Student: The target is an Lrp/AsnC family transcriptional regulator from Streptomyces: MIRGYTAVIEDSRAGMLQAFIEIRLLGATDSDEIEGIAESIPEIEESHSIAGTSDALLKLRVRDVKHLQQVINAVRRTGKVEGTKTFIIMNTWTRATARAGTP

The starting design is an 81-residue minibinder: EEEEEEEVVIIVEIDPDEDEEFVEFLEDFIRLLRRLLALMRRRGDPGAHEILRALSRLRVSPENPREVWAELTALYERVAQ

A model of the two together, with the target as the first chain:
Amino acid sequence: MIRGYTAVIEDSRAGMLQAFIEIRLLGATDSDEIEGIAESIPEIEESHSIAGTSDALLKLRVRDVKHLQQVINAVRRTGKVEGTKTFIIMNTWTRATARAGTP
Amino acid sequence: EEEEEEEVVIIVEIDPDEDEEFVEFLEDFIRLLRRLLALMRRRGDPGAHEILRALSRLRVSPENPREVWAELTALYERVAQ
């Protein structure tokens, strides 16, 4: 039985890593730049503007840690970020709703 | 019935110029962690939530590889018993 424990779920791209990059924009940088950063880097699958000490959380998928380093560097090379912090996602849980296909 | 689950996210500090040795260590660390999570899923261990919380507290950096490896190994052995 698959229980409700959170686990890393590998899809058809087995072995891929998922990660978040938390970014702080340089002080004068418009928050609209977040989408531009994400669009310029194909490994980034989602961008989230967040409230708090950081400005955005970018979700990405890469082959391995070396590839992750390349993406982090690409984010920094945009010249728009003050700092980054990386979170490697080891497992994800998603609540299944009571009804499939109907909200 | 559905059950709530906890997410496991490890925080790593990766520098673009980080040397290959740490990258290789991190690859090995991730591999062992994936094995641990797979083992926990198969066994359905009642203590899995505590282990998941311990995993979520790990902070991996070039300065502490031996310490985090020892912690992960200890958790793996607890589940494998």

How does it sit?

Tutor: Every structure and change in binding here is computed, not measured. Binder Val8, Ile10 and Val12 pair their backbones with a target strand, from Thr86 to Asn91. The following binder loop sets Ile14 against a target helix, at Leu68, Gln69 and Ile72. The binder's first helix then covers target Val65, Leu17 and Met90. Each mutant is compared with the baseline, the best design so far.

Student: What happens with aspartate in place of Glu2, tyrosine in place of Glu4 and asparagine in place of Pro16?

Tutor: Predicted binding is essentially unchanged, so the baseline stays. These loop positions give up their contacts: Glu2 with target Ala96, Glu4 with target Arg95, and Pro16 with target Asn73 and Arg76. Those contacts may be dispensable, though the binder also shifts position.

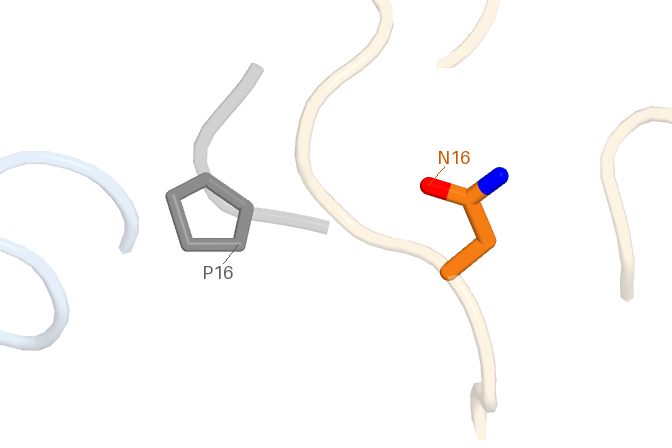
Asparagine in place of Pro16, with the old binder laid onto the new pose; old side chains are gray, new ones orange and target residues blue, though none is near enough to draw here. Each close-up shows one of several predicted models, with close polar atoms joined by dashes; the discussion ignores those that don't recur across predictions.

Student: And arginine in place of Glu27, with asparagine in place of Asp45?

Tutor: Predicted affinity decreases, and the binder has no reliable placement. Glu27, in the first helix, hydrogen-bonds to the backbone of target Val65. Arginine might seem a better neighbor for target Asp64, but that hydrogen bond may matter more. Loop residue Asp45 has no lasting contact, though its swap could contribute.

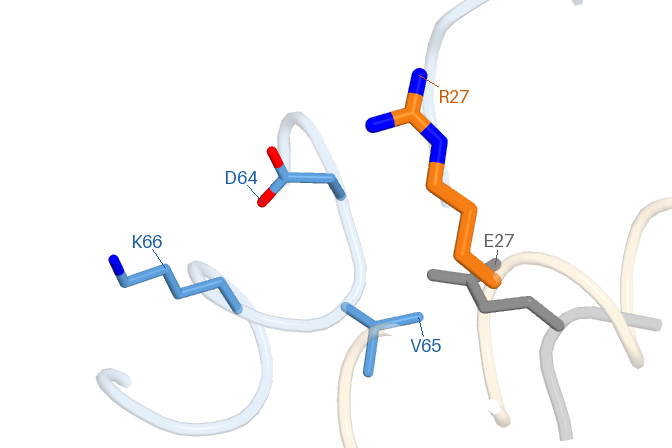
Arginine in place of Glu27, with target Asp64, Val65 and Lys66.

Student: What about glutamate in place of Ile14, methionine in place of Gly44 and phenylalanine in place of Pro46?

Tutor: This mutant is computed to be unfavorable, and its docking is uncertain. Of these loop residues, only Ile14 steadily touches the target. Putting a charge against the nonpolar target Leu68 and Ile72 is the likeliest cost.

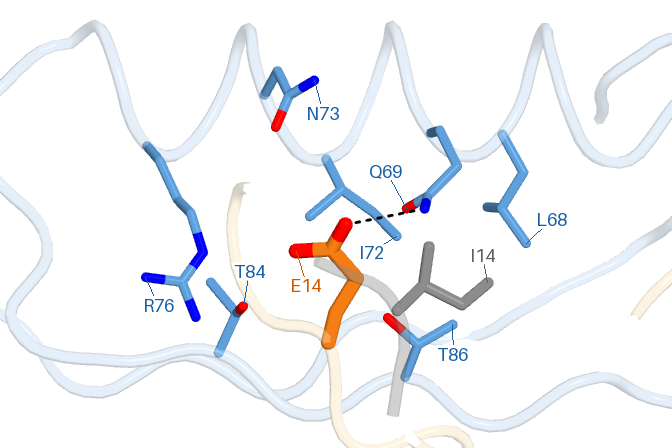
Glutamate in place of Ile14, with target Leu68, Gln69 and Ile72.

Student: How about lysine in place of Leu33, phenylalanine in place of Arg34 and asparagine in place of Leu37?

Tutor: Predicted binding is reduced, with no dependable arrangement of the complex. In the baseline's first helix, both leucines rest on target Met90, and Arg34 hydrogen-bonds to the backbone of target Met16. Polar side chains probably make a poor cover for the oily Met90.

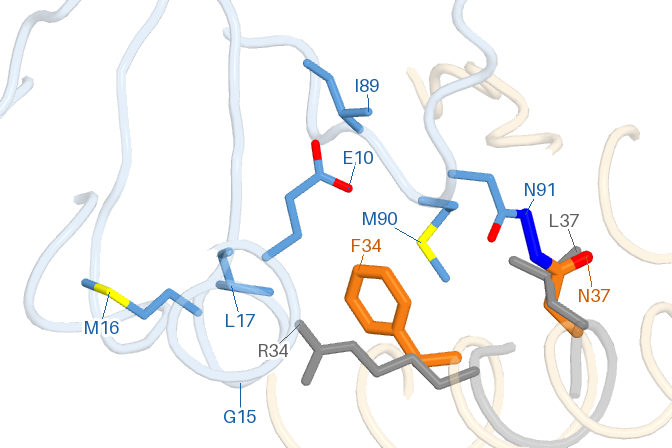
Phenylalanine in place of Arg34 and asparagine in place of Leu37, with target Met16, Leu17 and Met90.

Student: What does glutamate in place of Ile11 do alone?

Tutor: It is predicted to stabilize the complex, and it enters the baseline. This strand position still lies against target Lys85 and Phe87, and now forms a salt bridge with the lysine. Glutamate plausibly suits both neighbors, offering a carbon stem to the ring and a negative tip to the positive charge.

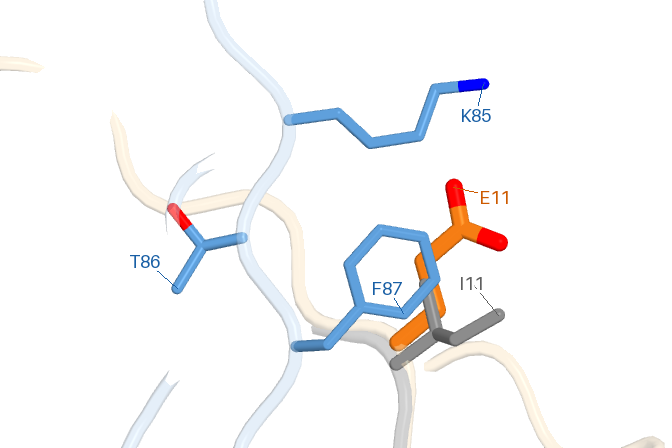
Glutamate in place of Ile11, with target Lys85, Thr86 and Phe87.

Student: And arginine in place of Glu5, phenylalanine in place of Val12 and alanine in place of Pro16?

Tutor: These loop swaps are computed to be unfavorable, leaving the binding mode unresolved. Glu5 only grazes target Trp93, and Pro16 leans on target Arg76. Val12 pairs with the backbone of target Thr86 and nestles against target Ile88, so a bulky ring there may pry the chains apart.

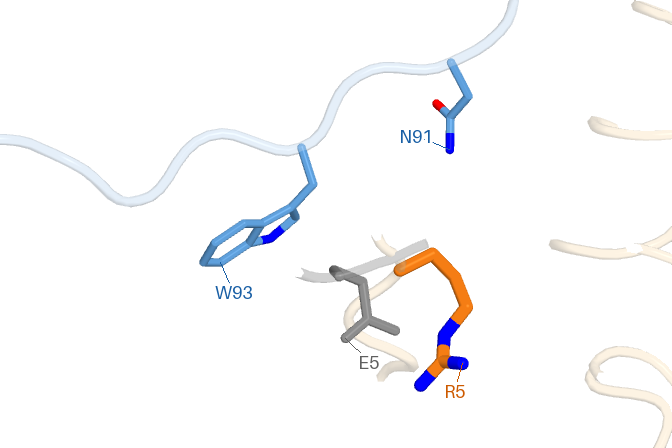
Arginine in place of Glu5, with the mutant laid onto the earlier pose beside target Asn91 and Trp93.

Student: What of leucine in place of both Val9 and Ile30, with arginine in place of Leu52?

Tutor: Predicted affinity increases, and all three are carried forward. On the strand, Leu9 keeps target Phe87 and Ile89 and also reaches Phe20, which may explain the gain. Helical Leu30 keeps target Ile88 and Met90 but leaves Leu17, while binder Arg34 loses its contacts with target Met16 and Met90. Position 52, in the second helix, has no lasting contact either way.

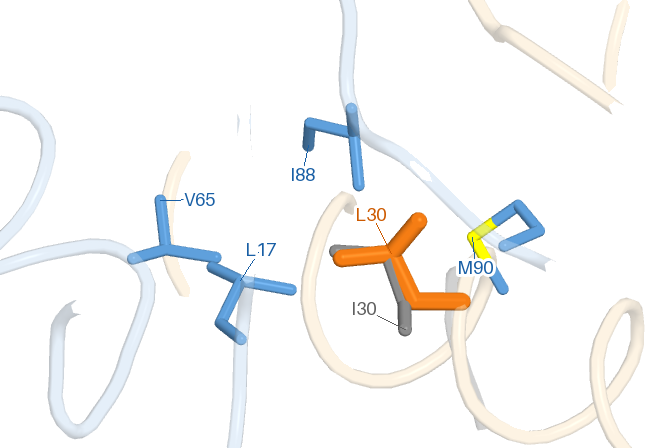
Leucine in place of Ile30, with target Leu17, Val65, Ile88 and Met90.

Student: How does aspartate in place of Glu7 fare with tyrosine in place of Glu11?

Tutor: The pair is predicted to destabilize the complex. Yet loop residue 7, previously peripheral, gains a hydrogen bond to the backbone of target Trp93. Tyr11 touches target Lys85 and Phe87, whereas Glu11 in this baseline touches only Phe87. The contacts don't explain the result; losing a negative charge near Lys85 might.

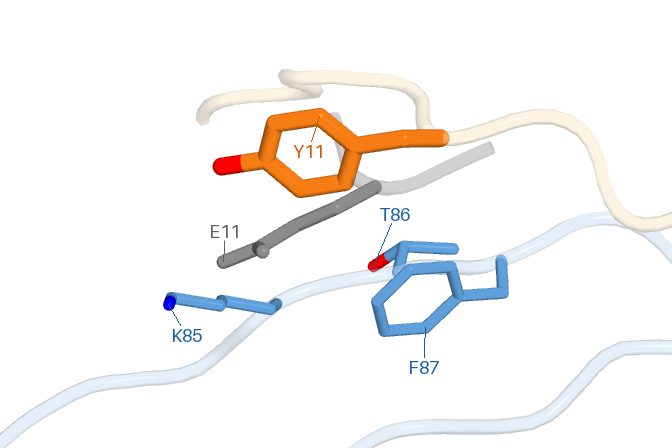
Tyrosine in place of Glu11, with target Lys85, Thr86 and Phe87.

Student: And serine in place of Glu6, with valine in place of Glu11?

Tutor: Predicted binding is greatly reduced. Loop residue 6 keeps its backbone hydrogen bond to target Asn91, and Val11 still meets target Phe87, but nearby packing is lost, including binder Leu9 on target Phe20. Both swaps remove negative charge, so electrostatics may contribute.

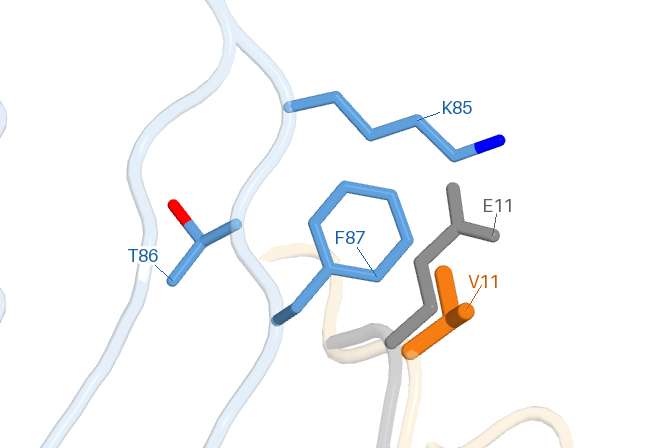
Valine in place of Glu11, with target Lys85, Thr86 and Phe87.

Student: What about leucine in place of Ile14 and phenylalanine in place of Leu33?

Tutor: That combination is computed to be favorable and becomes the baseline. Leu14 retains target Leu68, Gln69 and Ile72 and adds Val65. Phe33 stays on target Met90, and binder Leu30 regains target Leu17. Leucine's different branching may fit the patch better, and aromatic rings often suit methionine, but neither swap can be credited alone.

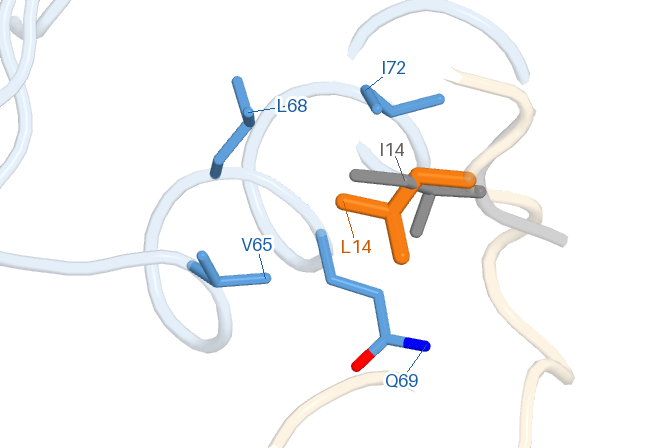
Leucine in place of Ile14, with target Val65, Leu68, Gln69 and Ile72.

Student: What follows from asparagine in place of Leu14 and glutamine in place of both Asp15 and Pro16?

Tutor: Predicted affinity decreases sharply. Asn14 finds hydrogen bonds to target Thr84 and Thr86 but abandons Val65, Leu68 and Gln69. Both glutamines make only glancing contact, losing the backbone hydrogen bonds to target Gln69 and Asp15's salt bridge with target Arg76. The new polar bonds apparently cannot repay those losses.

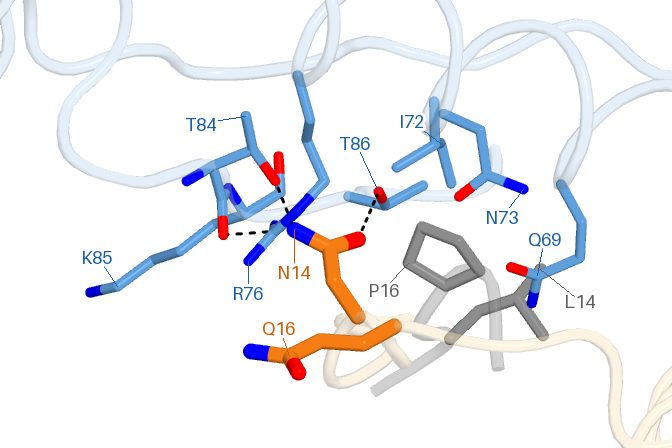
Asparagine in place of Leu14 and glutamine in place of Pro16, with target Ile72, Arg76, Thr84 and Thr86.

Student: And phenylalanine in place of both Ile10 and Val12, with tyrosine in place of Leu30?

Tutor: This is computed to be strongly unfavorable, and no trustworthy pose emerges. The original side chains together cover target Ile88 and Met90, right beside the paired backbones. Three aromatic rings probably overfill that space.

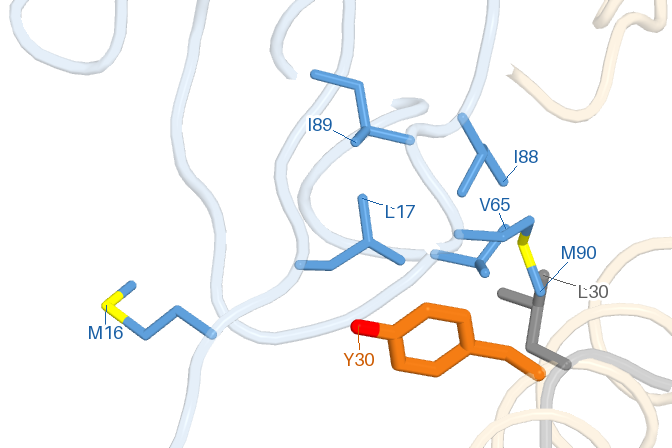
Tyrosine in place of Leu30, with target Leu17, Val65, Ile88 and Met90.

Student: How about glycine in place of Leu9, with alanine in place of both Asp15 and Glu27?

Tutor: Predicted binding is much reduced. Gly9 has no side chain to cover target Phe20 and Ile89, and its flexibility may loosen the strand. Ala27 loses the hydrogen bond to target Val65. Ala15 keeps its backbone bond to target Gln69 but cannot form the salt bridge with Arg76.

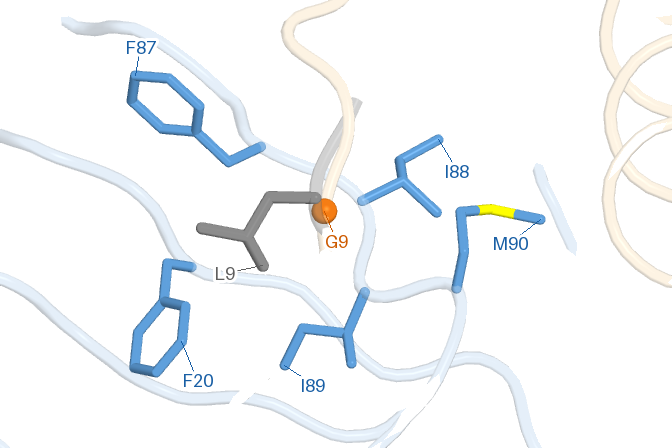
Glycine in place of Leu9, with target Phe20, Phe87 and Ile89.

Student: What do lysine in place of Glu11 and threonine in place of Leu26 do?

Tutor: They are predicted to destabilize the complex markedly. Lys11 still touches target Phe87 but brings a positive charge close to target Lys85. Repulsion would fit the other results at position 11. Thr26 remains on target Val65, though as a more polar residue and a poorer helix former it could share the blame.

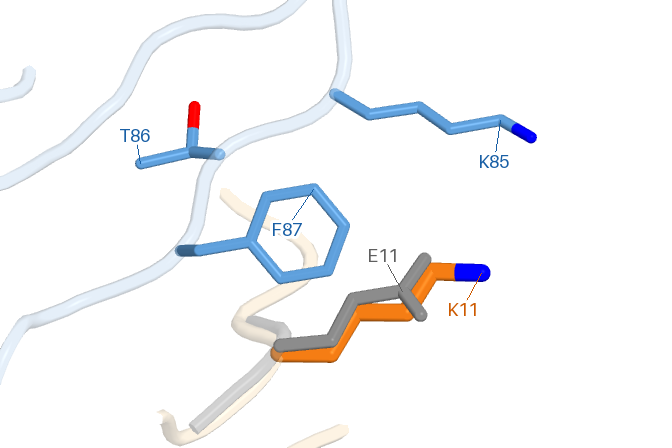
Lysine in place of Glu11, with target Lys85, Thr86 and Phe87.

Student: And leucine in place of Glu7?

Tutor: Predicted binding is about the same, and the baseline keeps Glu7. The glutamate skims target Phe20 and Asn91, while leucine skims target Ile89, Asn91 and Thr92. This loop position seems too peripheral to reward a hydrophobic side chain.

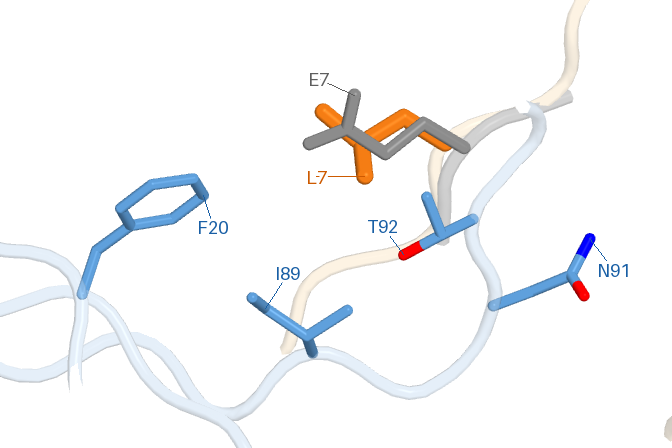
Leucine in place of Glu7, with target Phe20, Ile89, Asn91 and Thr92.

Student: What about glycine in place of Asp15, glutamate in place of Asp17 and isoleucine in place of Val23?

Tutor: Predicted binding is improved, and all three join the baseline. In the helix, the larger Ile23 reaches target Lys66 as well as Val65. Gly15 keeps its backbone hydrogen bond to target Gln69, and Glu17 adds one. Asp15's salt bridge and Pro16's packing disappear, but the backbone of binder Leu14 now bonds to target Arg76. Fuller packing, a more adaptable loop or both could be responsible.

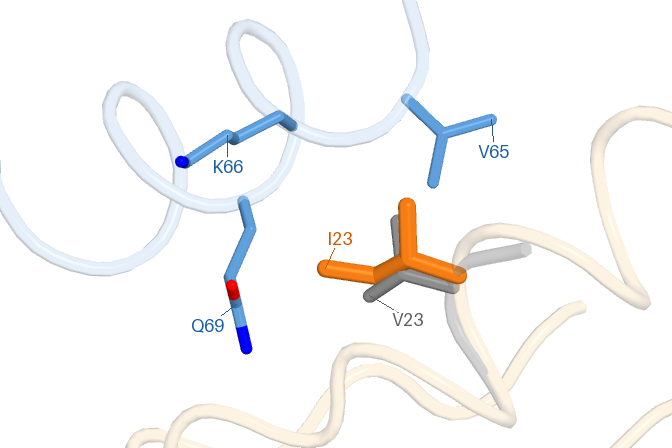
Isoleucine in place of Val23, with target Val65, Lys66 and Gln69.

Student: And aspartate in place of Glu5, proline in place of Glu18 and valine in place of Leu55?

Tutor: Predicted affinity decreases, and the contacts offer little explanation. Position 5 loses a faint touch on target Asn91 and Trp93, position 18 still brushes target Gln69, and position 55 has no steady contact. Proline may distort the loop, as binder Leu14 does slip off Gln69, or valine may weaken the second helix.

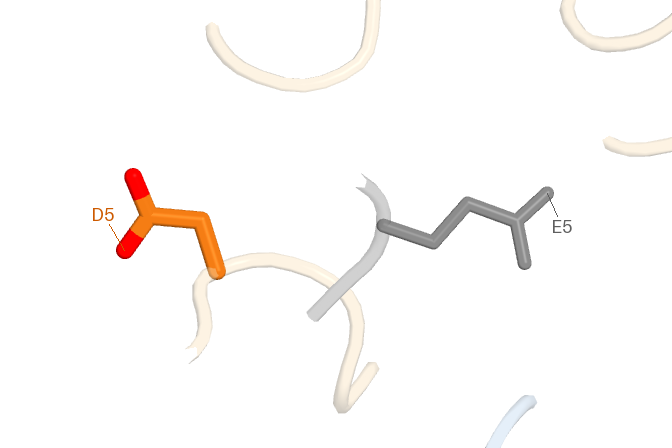
Aspartate in place of Glu5, with the old binder laid onto the new pose and no target residue near enough to draw.

Student: How does asparagine in place of Pro16 fare with phenylalanine in place of Leu30?

Tutor: The mutant is computed to be unfavorable. Phe30 adds target Leu17 and Val65 to Ile88 and Met90, while position 16 stays marginal. However, binder Leu14 loses target Val65, and binder Glu17 loses its bond to target Gln69. The ring may crowd its neighbors, or the loop may miss proline's rigidity.

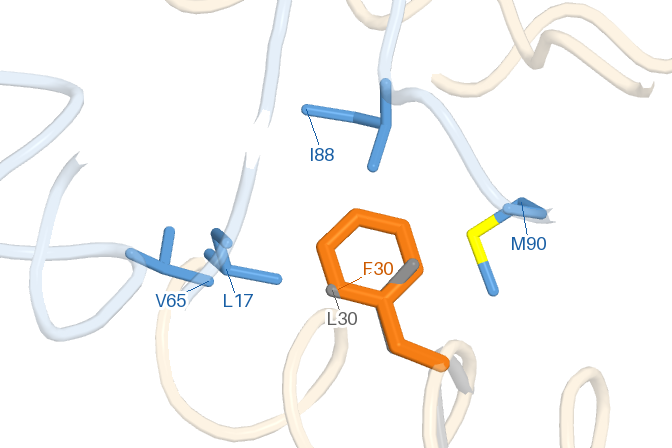
Phenylalanine in place of Leu30, with target Leu17, Val65, Ile88 and Met90.

Student: Which design is best overall?

Tutor: The one carrying Leu9, Glu11, Leu14, Gly15, Glu17, Ile23, Leu30, Phe33 and Arg52: EEEEEEEVLIEVELGPEEDEEFIEFLEDFLRLFRRLLALMRRRGDPGAHEIRRALSRLRVSPENPREVWAELTALYERVAQ

Its predicted binding is greatly improved over the start, and its interface is modelled with confidence.

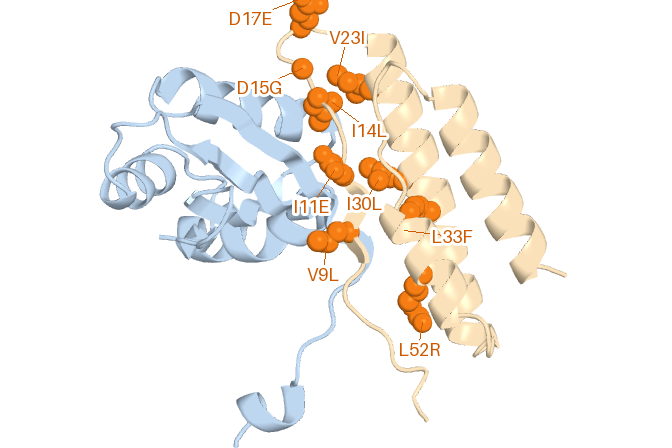
The whole final complex, with the target pale blue, the binder pale orange and side chains that differ from the start as orange spheres.

Student: So what does this target want from a binder?

Tutor: The predictions favor backbone pairing through binder positions 8, 10 and 12, with leucine at 9 over target Phe20, Phe87 and Ile89. Glutamate at 11, near target Lys85, is the only gain traced to a single swap; the other preferences are inferred from combinations.

They also favor leucine at 14 against the target helix, followed by a loop whose backbone bonds to target Gln69. Along the binder's helix, they favor Ile23, Leu26 and a hydrogen-bonding Glu27 on target Val65, and hydrophobic side chains at 30, 33 and 37 around target Met90.

They argue against neutral or positive replacements at 11, glycine at 9, polar side chains at 14, 33 and 37, and aromatic bulk at 10, 12 and 30.